# Reading a nanobody interface on peptidyl-tRNA hydrolase

The target is peptidyl-tRNA hydrolase from Emdodecavirus. The site in question is a mostly helical surface that mixes charged, polar and hydrophobic side chains, and the binder is a nanobody (VHH). All structures and outcomes here come from computation, not measurement.

Target sequence: MPMPNGMPILYILMRTDLASLNPGKMAAQASHAANMSVGSGRKDAPNLVYAWERETPSHCGTTIVLDGGSMENINDIINEIAVKNFGSDAEFSYGIWHDPSYPLRDGNFTHLIPLDVCGWVFTRAGDPAQQVLSTLELHP

Starting nanobody: EVKLVESGGGLVQPGGSLRLSCAASGSTSVLRTLGWYRQTPGKQRDLVADIFKFGTTDYGDSVKGRFTISRDNTKNTVYLQMNSLKPEDTAVYYCYGSGRKGDEYWGQGTQVTVSS

Predicted complex (target, then binder):
């Protein structure tokens, strides 16, 4: 799907290696990551987040959830983004959503474990970070 | 562990072309980069080209515009297309890989000789 250059985008890099990450949990985890991304992005990439929030009257911008694979793969994606963006004036912001209390059900019990679940990246279409992200598949 | 095996070296005339291949095997999921360094006798190994897992590339200044690196992640293989070869490109070319923890892997090297 083509996007005009400069369009602000939030990407969510969702793990696909967790059987416990059903659609409801995925939606909750993506929501946590989006909330974190705005907080961090206002510090790291204020003009980008401002533009992203003003894309619509409801103050939500374009958000795309990608197949991140394992956390190791997500970290590799983020590392390559940082490398490709080095020396560029392009704003971007990124992070990892770490859920300190990720729920796992085991019979009659729910266990709360600390777990890295997804990554996030704020960028603009055509910027170095987006060029790396454009090689990835959408989340199934 | 990771094993790197080069192929494609040889003798070529100035202005000619060669394509090097490097197949990675073993614990290849740890690799962030694959690429090529070259070495002439008495000198240090110099970066020729490398490529990251998702396609980001870097080239040594002396080869920009003449050499192209590419990567096939399904085959864990990196290719170096070398065009417009010059006598100063004569060297042993080593496949090189780096992992997430800074671990380094080297191939045995393949000789490229550019001579009339």
């Amino acid at each position: 799907m083509p996007m005009p250059n400069g369009m602000p985008i939030l990407y969510i890099l969702m793990r696909t290696d967790l059987a416990s990450l059903n659609p409801g949990k995925m939606a909750a985890q993506a929501s946590h990551a989006a909330n974190m991304s705005v907080g961090s992005g206002r510090k790291d990439a204020p003009n980008l987040v401002y533009a992203w929030e003003r894309e619509t009257p409801s103050h939500c911008g374009t958000t795309i959830v990608l197949d991140g694979g394992s956390m190791e793969n997500i970290n590799d994606i983020i590392n390559e983004i940082a490398v490709k963006n080095f020396g560029s004036d392009a704003e971007f912001s990124y992070g990892i959503w770490h859920d300190p209390s990720y729920p796992l059900r085991d019979g009659n019990f729910t266990h709360l474990i600390p777990l890295d679940v997804c990554g996030w990246v704020f960028t603009r279409a055509g910027d170095p970070a987006q060029q790396v992200l454009s090689t990835l598949e959408l989340h199934p | 562990e990771v094993k790197l095996v080069e192929s494609g070296g040889g003798l070529v005339q100035p202005g000619g072309s060669l394509r090097l291949s490097c197949a990675a095997s073993g614990s290849t999921s740890v690799l962030r980069t694959l690429g090529w360094y070259r070495q002439t006798p008495g000198k240090q190994r110099d970066l020729v080209a490398d490529i990251f897992k998702f396609g980001t590339t870097d080239y040594g200044d002396s080869v920009k515009g003449r050499f192209t690196i590419s990567r096939d992640n399904t085959k864990n293989t990196v290719y170096l297309q070398m065009n417009s070869l010059k006598p100063e490109d004569t060297a042993v070319y080593y496949c090189y890989g780096s992992g997430r923890k800074g671990d380094e892997y080297w191939g045995q090297g393949t000789q490229v000789t550019v001579s009339s």

Residues are numbered sequentially along each chain, not by an antibody scheme. The site includes target residues between Glu72 and Lys84, plus Val132, Thr135 and Leu136. The nanobody meets it with its binding loops, CDR1, CDR2 and CDR3. Each step modifies the best design so far and is compared with it.

## Step 1: serine 29 to lysine, arginine 100 to tyrosine

Binder Ser29, in CDR1, has no steady target contact, while Arg100, in CDR3, rests against target Glu72 and forms a salt bridge with Asp76. What happens when they become lysine and tyrosine?

The variant is expected to be a much weaker binder and is dropped. It cannot be placed reliably on the target. Losing a positive charge beside acidic residues is a plausible cause, though Lys29 may contribute.

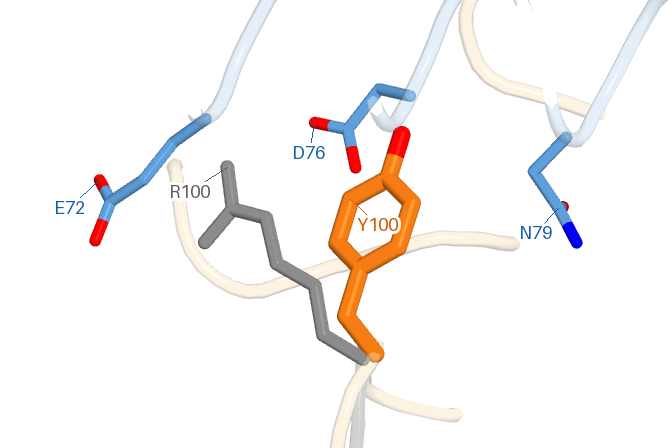
Arginine 100 to tyrosine, overlaid on the earlier pose near target Glu72, Asp76 and Asn79, with the old side chain gray, the new one orange and target residues blue. The close-ups each come from a single predicted structure, whose polar contacts are dashed; a bond that most other predictions lack is treated as absent in the text.

## Step 2: phenylalanine 52 to leucine, glycine 99 to phenylalanine

Binder Phe52, in CDR2, lies against target Glu80 and Val83, whereas Gly99, in CDR3, has no lasting partner. Does removing one aromatic ring and adding another help?

A weaker binder is expected, so neither substitution stays. Leu52 touches the same target residues and Phe99 gains none, but binder Arg100 loses its contact with target Glu72. Perhaps the bulky new neighbor shifts CDR3.

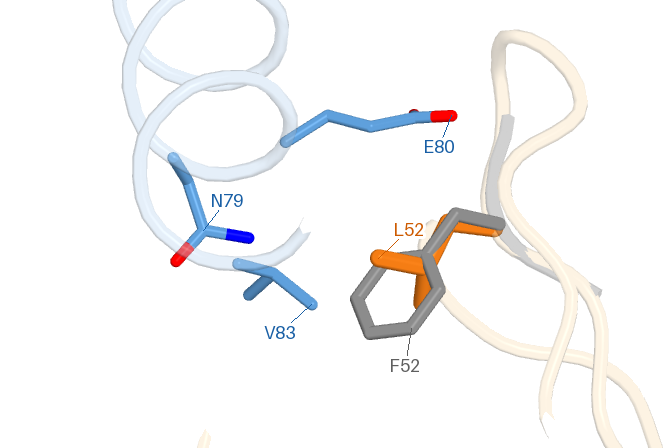
Phenylalanine 52 to leucine, beside target Asn79, Glu80 and Val83.

## Step 3: valine 30 to serine, glycine 99 to serine

Neither Val30, in the binder's CDR1, nor Gly99 consistently touches the target. What do serines do here?

This design is expected to be a stronger binder and becomes the best design so far. The serines make no steady target contact either, so contacts do not explain the gain. One or both may influence loop shape.

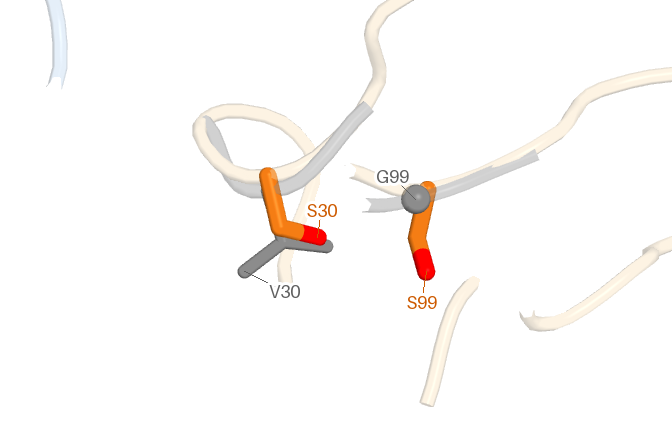
Valine 30 to serine and glycine 99 to serine, with no target residue close enough to draw.

## Step 4: phenylalanine 52 to methionine

The binder's Phe52 still sits against target Glu80 and Val83. How does methionine compare?

It is expected to make a stronger binder and is carried forward. Met52 meets the same residues, so the likely difference is fit: a flexible, unbranched side chain may settle against them more easily than a rigid ring.

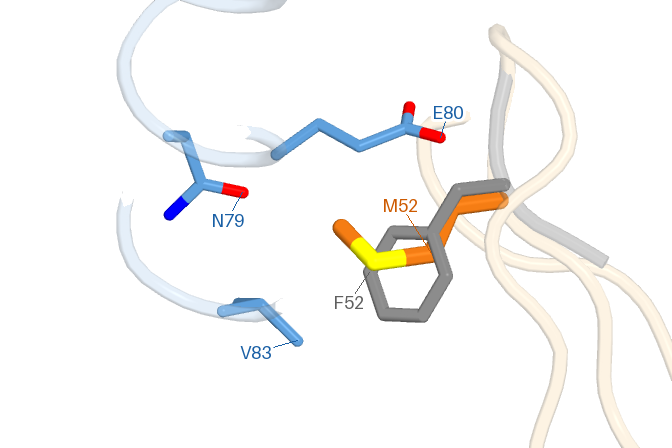
Phenylalanine 52 to methionine, beside target Asn79, Glu80 and Val83.

## Step 5: arginine 32 to serine, threonine 56 to isoleucine

Binder Arg32, in CDR1, forms a salt bridge with target Asp76 and touches Asn79. Thr56, in CDR2, lies against target Glu80 and Lys84, hydrogen-bonding to Glu80 through both backbone and side chain. How do serine and isoleucine fare?

The pair is discarded, as a much weaker binder is expected. No dependable binding arrangement emerges. Serine lacks the charge and isoleucine the hydroxyl, and either loss could be responsible.

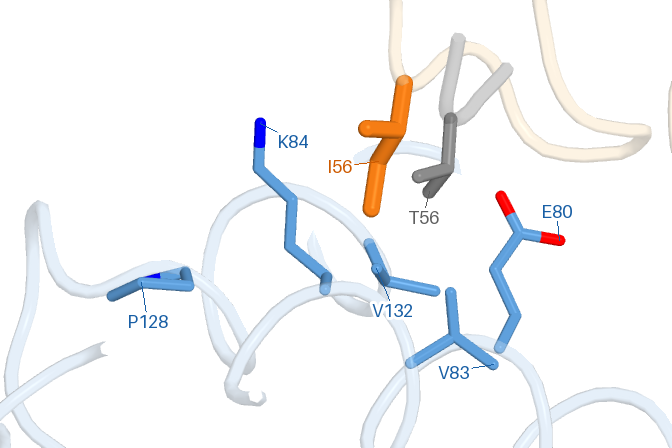
Threonine 56 to isoleucine, near target Glu80, Val83 and Lys84.

## Step 6: glycine 55 to histidine, threonine 56 to glutamate

Binder Gly55 joins Thr56 in hydrogen-bonding to target Glu80 through the CDR2 backbone. What follows from putting histidine and glutamate here?

The result is expected to be a far weaker binder and is set aside. Its position on the target is uncertain. Glu56 may repel target Glu80, and histidine may distort a turn suited to glycine.

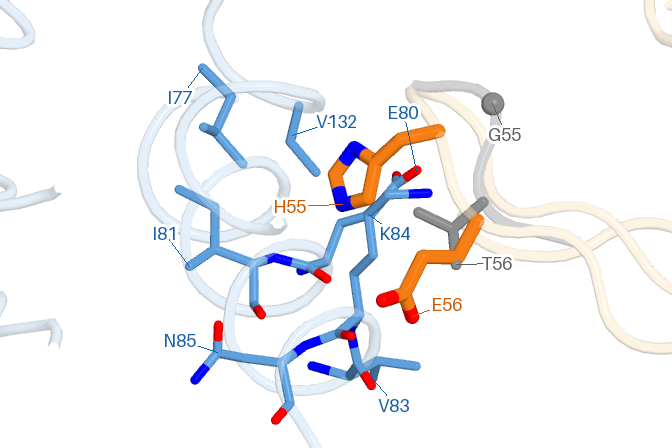
Glycine 55 to histidine and threonine 56 to glutamate, overlaid on the earlier pose near target Glu80 and Lys84.

## Step 7: arginine 32 to glutamate, phenylalanine 54 to leucine

Binder Arg32 pairs with target Asp76. Phe54, in CDR2, nestles among target Asp76, Ile77, Glu80, Val132 and Leu136, with a backbone hydrogen bond to Glu80. What do a reversed charge and a smaller hydrophobic group bring?

They are expected to give a much weaker binder and are not kept. The prediction settles on no clear complex. Repulsion from Asp76 and reduced hydrophobic coverage are both reasonable explanations.

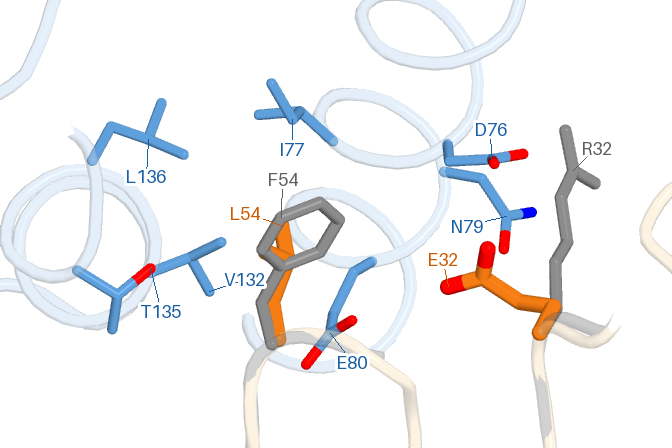
Arginine 32 to glutamate and phenylalanine 54 to leucine, overlaid on the earlier pose near target Asp76, Ile77 and Leu136.

## Step 8: leucine 34 to methionine

Binder Leu34, in CDR1, has no steady contact with the target. Does methionine make a difference?

Predicted binding is about the same, and leucine stays. Met34 also makes no lasting target contact, consistent with a mild exchange outside the interface.

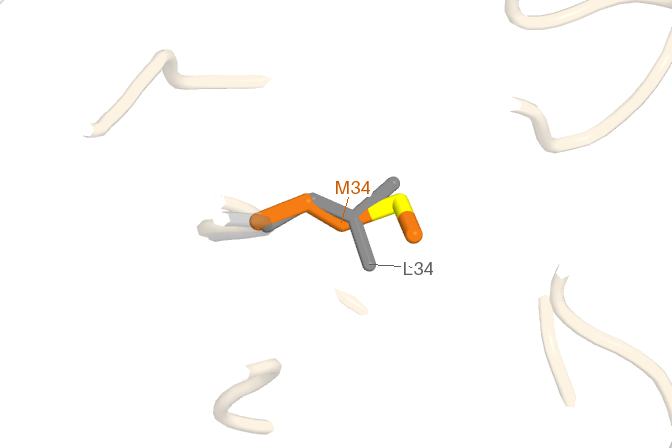
Leucine 34 to methionine, with no target residue near enough to show.

## Step 9: serine 98 to lysine, lysine 101 to tyrosine

Binder Ser98 and Lys101 sit near Arg100 in CDR3 without consistently touching the target. What comes of lysine and tyrosine in their places?

A stronger binder is expected, and both substitutions join the best design so far. Neither new residue gains a steady target contact, leaving the improvement unexplained and the credit unassigned.

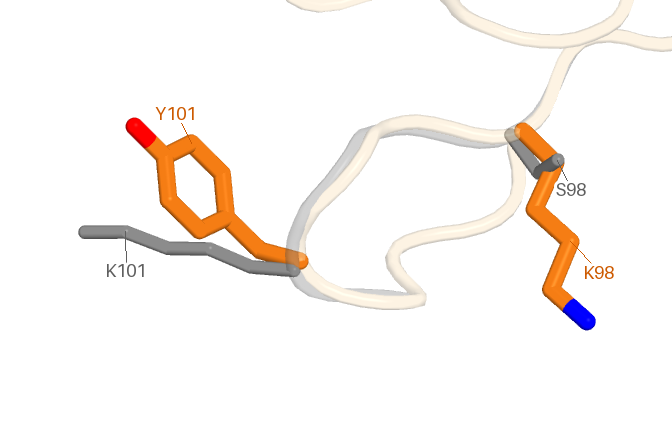
Serine 98 to lysine and lysine 101 to tyrosine, with no target residue close enough to draw.

## Step 10: phenylalanine 54 to lysine

Binder Phe54 touches the target's acidic Asp76 and Glu80 and its hydrophobic Ile77 and Leu136. How does a positive charge suit this mixed setting?

The variant is expected to be a much weaker binder, so phenylalanine remains. No trustworthy placement is found. Since this substitution comes alone, it suggests that covering the hydrophobic patch matters more here than complementing the nearby acids.

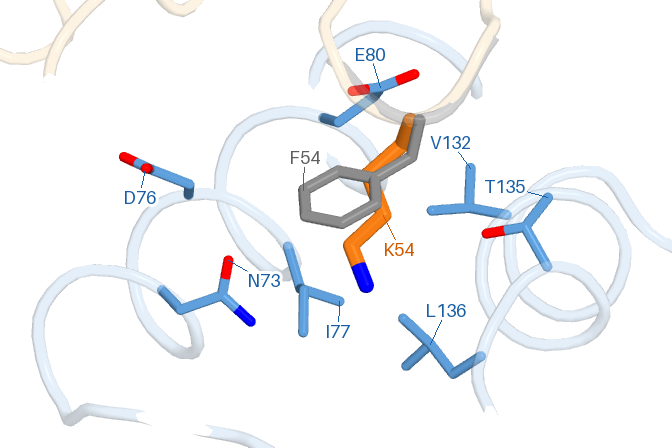
Phenylalanine 54 to lysine, overlaid on the earlier pose near target Asp76, Ile77, Glu80 and Leu136.

## Step 11: leucine 31 to isoleucine, arginine 32 to leucine

In CDR1, binder Leu31 has no steady target partner, while Arg32 leans on target Asp76 and Asn79 and forms a salt bridge with the former. What happens with isoleucine and leucine?

The pair is expected to yield a weaker binder and is dropped. Ile31 gains no contact, and Leu32 still touches Asp76 but loses the salt bridge and Asn79. Elsewhere, target Glu72 gains a salt bridge from binder Arg100 and a hydrogen bond from Tyr101, which apparently do not compensate.

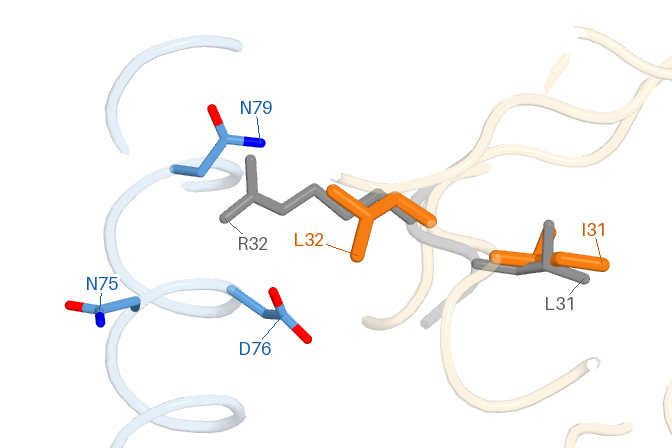
Leucine 31 to isoleucine and arginine 32 to leucine, near target Asn75, Asp76 and Asn79.

## Step 12: lysine 53 to glutamine, arginine 100 to isoleucine

Binder Lys53, in CDR2, and Arg100 both form salt bridges with target Asp76. The Lys53 backbone also hydrogen-bonds to target Glu80, and Arg100 touches Glu72. How do neutral side chains perform?

A far weaker binder is expected, and neither substitution survives. The nanobody has no reliable modelled position, plausibly because neither replacement can balance the charge of Asp76. Their separate effects are unknown.

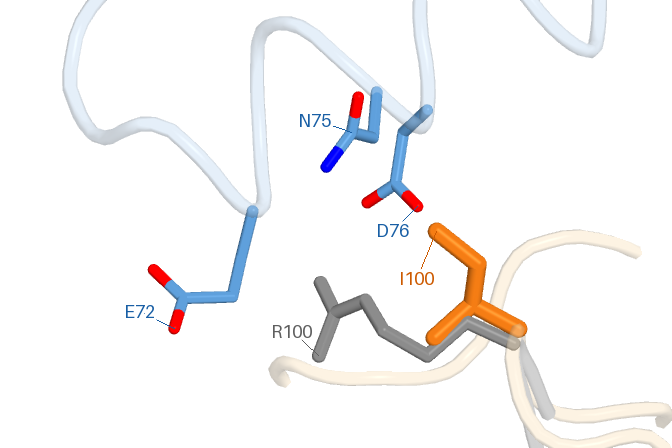
Arginine 100 to isoleucine, overlaid on the earlier pose near target Glu72, Asn75 and Asp76.

## Step 13: glycine 55 to tryptophan

Binder Gly55 engages target Glu80 through its backbone. What does a large aromatic side chain do here?

It is expected to make a much weaker binder, and glycine stays. No convincing complex is predicted. Tryptophan probably crowds the site or disturbs the backbone shape that holds Glu80, as histidine may in step 6.

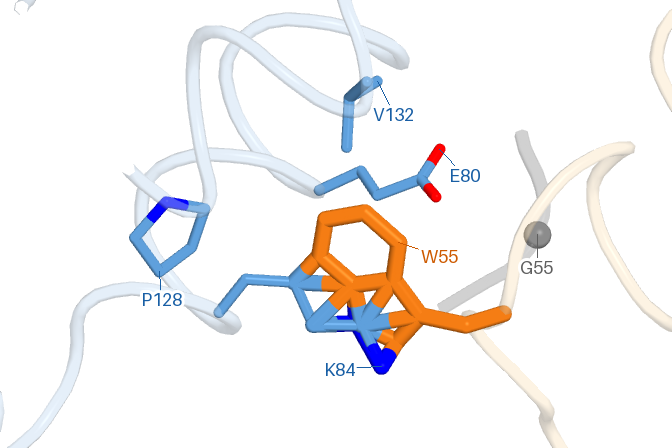
Glycine 55 to tryptophan, near target Glu80, Lys84, Pro128 and Val132.

## Step 14: methionine 52 to histidine, threonine 56 to arginine

Binder Met52 lies against target Glu80 and Val83, while Thr56 hydrogen-bonds to Glu80 and touches Lys84. How do histidine and arginine compare?

This variant is expected to be a far weaker binder and is rejected. Its contacts cannot be assigned with confidence. Arginine could in principle pair with Glu80, but it removes the hydroxyl and may repel Lys84, while polar histidine may suit Val83 poorly.

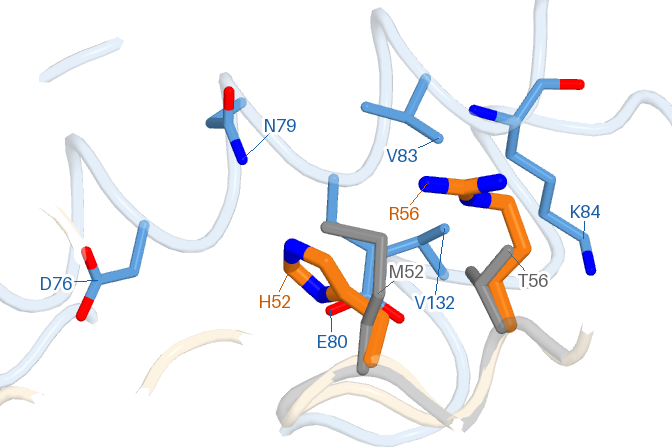
Methionine 52 to histidine and threonine 56 to arginine, overlaid on the earlier pose near target Glu80, Val83 and Lys84.

## Step 15: leucine 34 to methionine

Binder Leu34 still has no steady target contact. Does methionine behave differently with Lys98 and Tyr101 present?

The variant is expected to bind about equally well, so leucine is retained. Met34 again makes no consistent contact with the target.

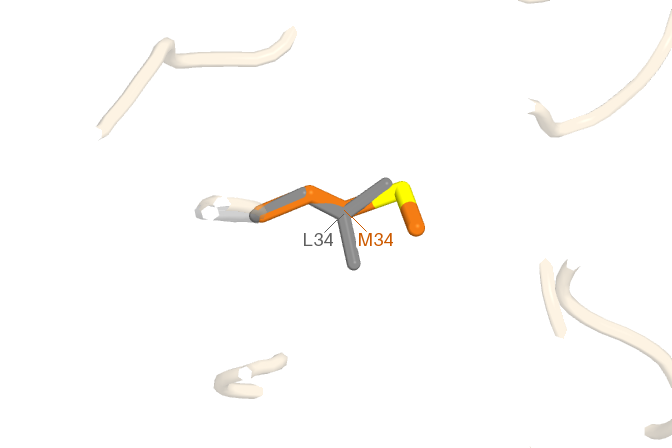
Leucine 34 to methionine, with no target residue near enough to show.

## The resulting design

The best design overall carries valine 30 to serine, phenylalanine 52 to methionine, serine 98 to lysine, glycine 99 to serine and lysine 101 to tyrosine. It is expected to be a much stronger binder than the starting nanobody, and its interface is predicted with confidence.

Final sequence: EVKLVESGGGLVQPGGSLRLSCAASGSTSSLRTLGWYRQTPGKQRDLVADIMKFGTTDYGDSVKGRFTISRDNTKNTVYLQMNSLKPEDTAVYYCYGKSRYGDEYWGQGTQVTVSS

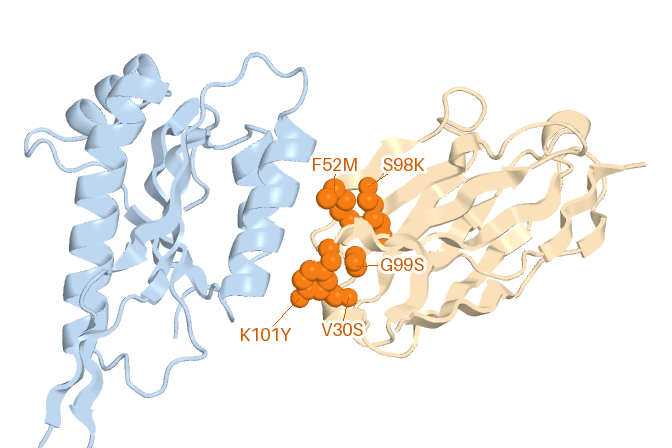
The final complex, with the target pale blue, the binder pale orange and side chains that differ from the start as orange spheres.

## What this target wants from a binder

The predictions favor positive charge around target Asp76, supplied by binder Arg32, Lys53 and Arg100. Every variant removing any of them fares worse, although none is changed alone.

Around target Glu80, they favor a CDR2 backbone that offers hydrogen bonds from Lys53 through Thr56, with glycine at 55 and probably a small hydroxyl-bearing side chain at 56. Hydrophobic groups complete the interface: binder Phe54 against target Ile77 and Leu136, and flexible Met52 against Val83. Loop positions without steady contacts are also worth exploring, since the paired substitutions at 30 and 99 and at 98 and 101 improve predicted binding.

In the binder, the predictions argue against neutralizing or reversing the charges facing Asp76, putting lysine at 54, adding bulk at 55, or giving up the hydroxyl at 56.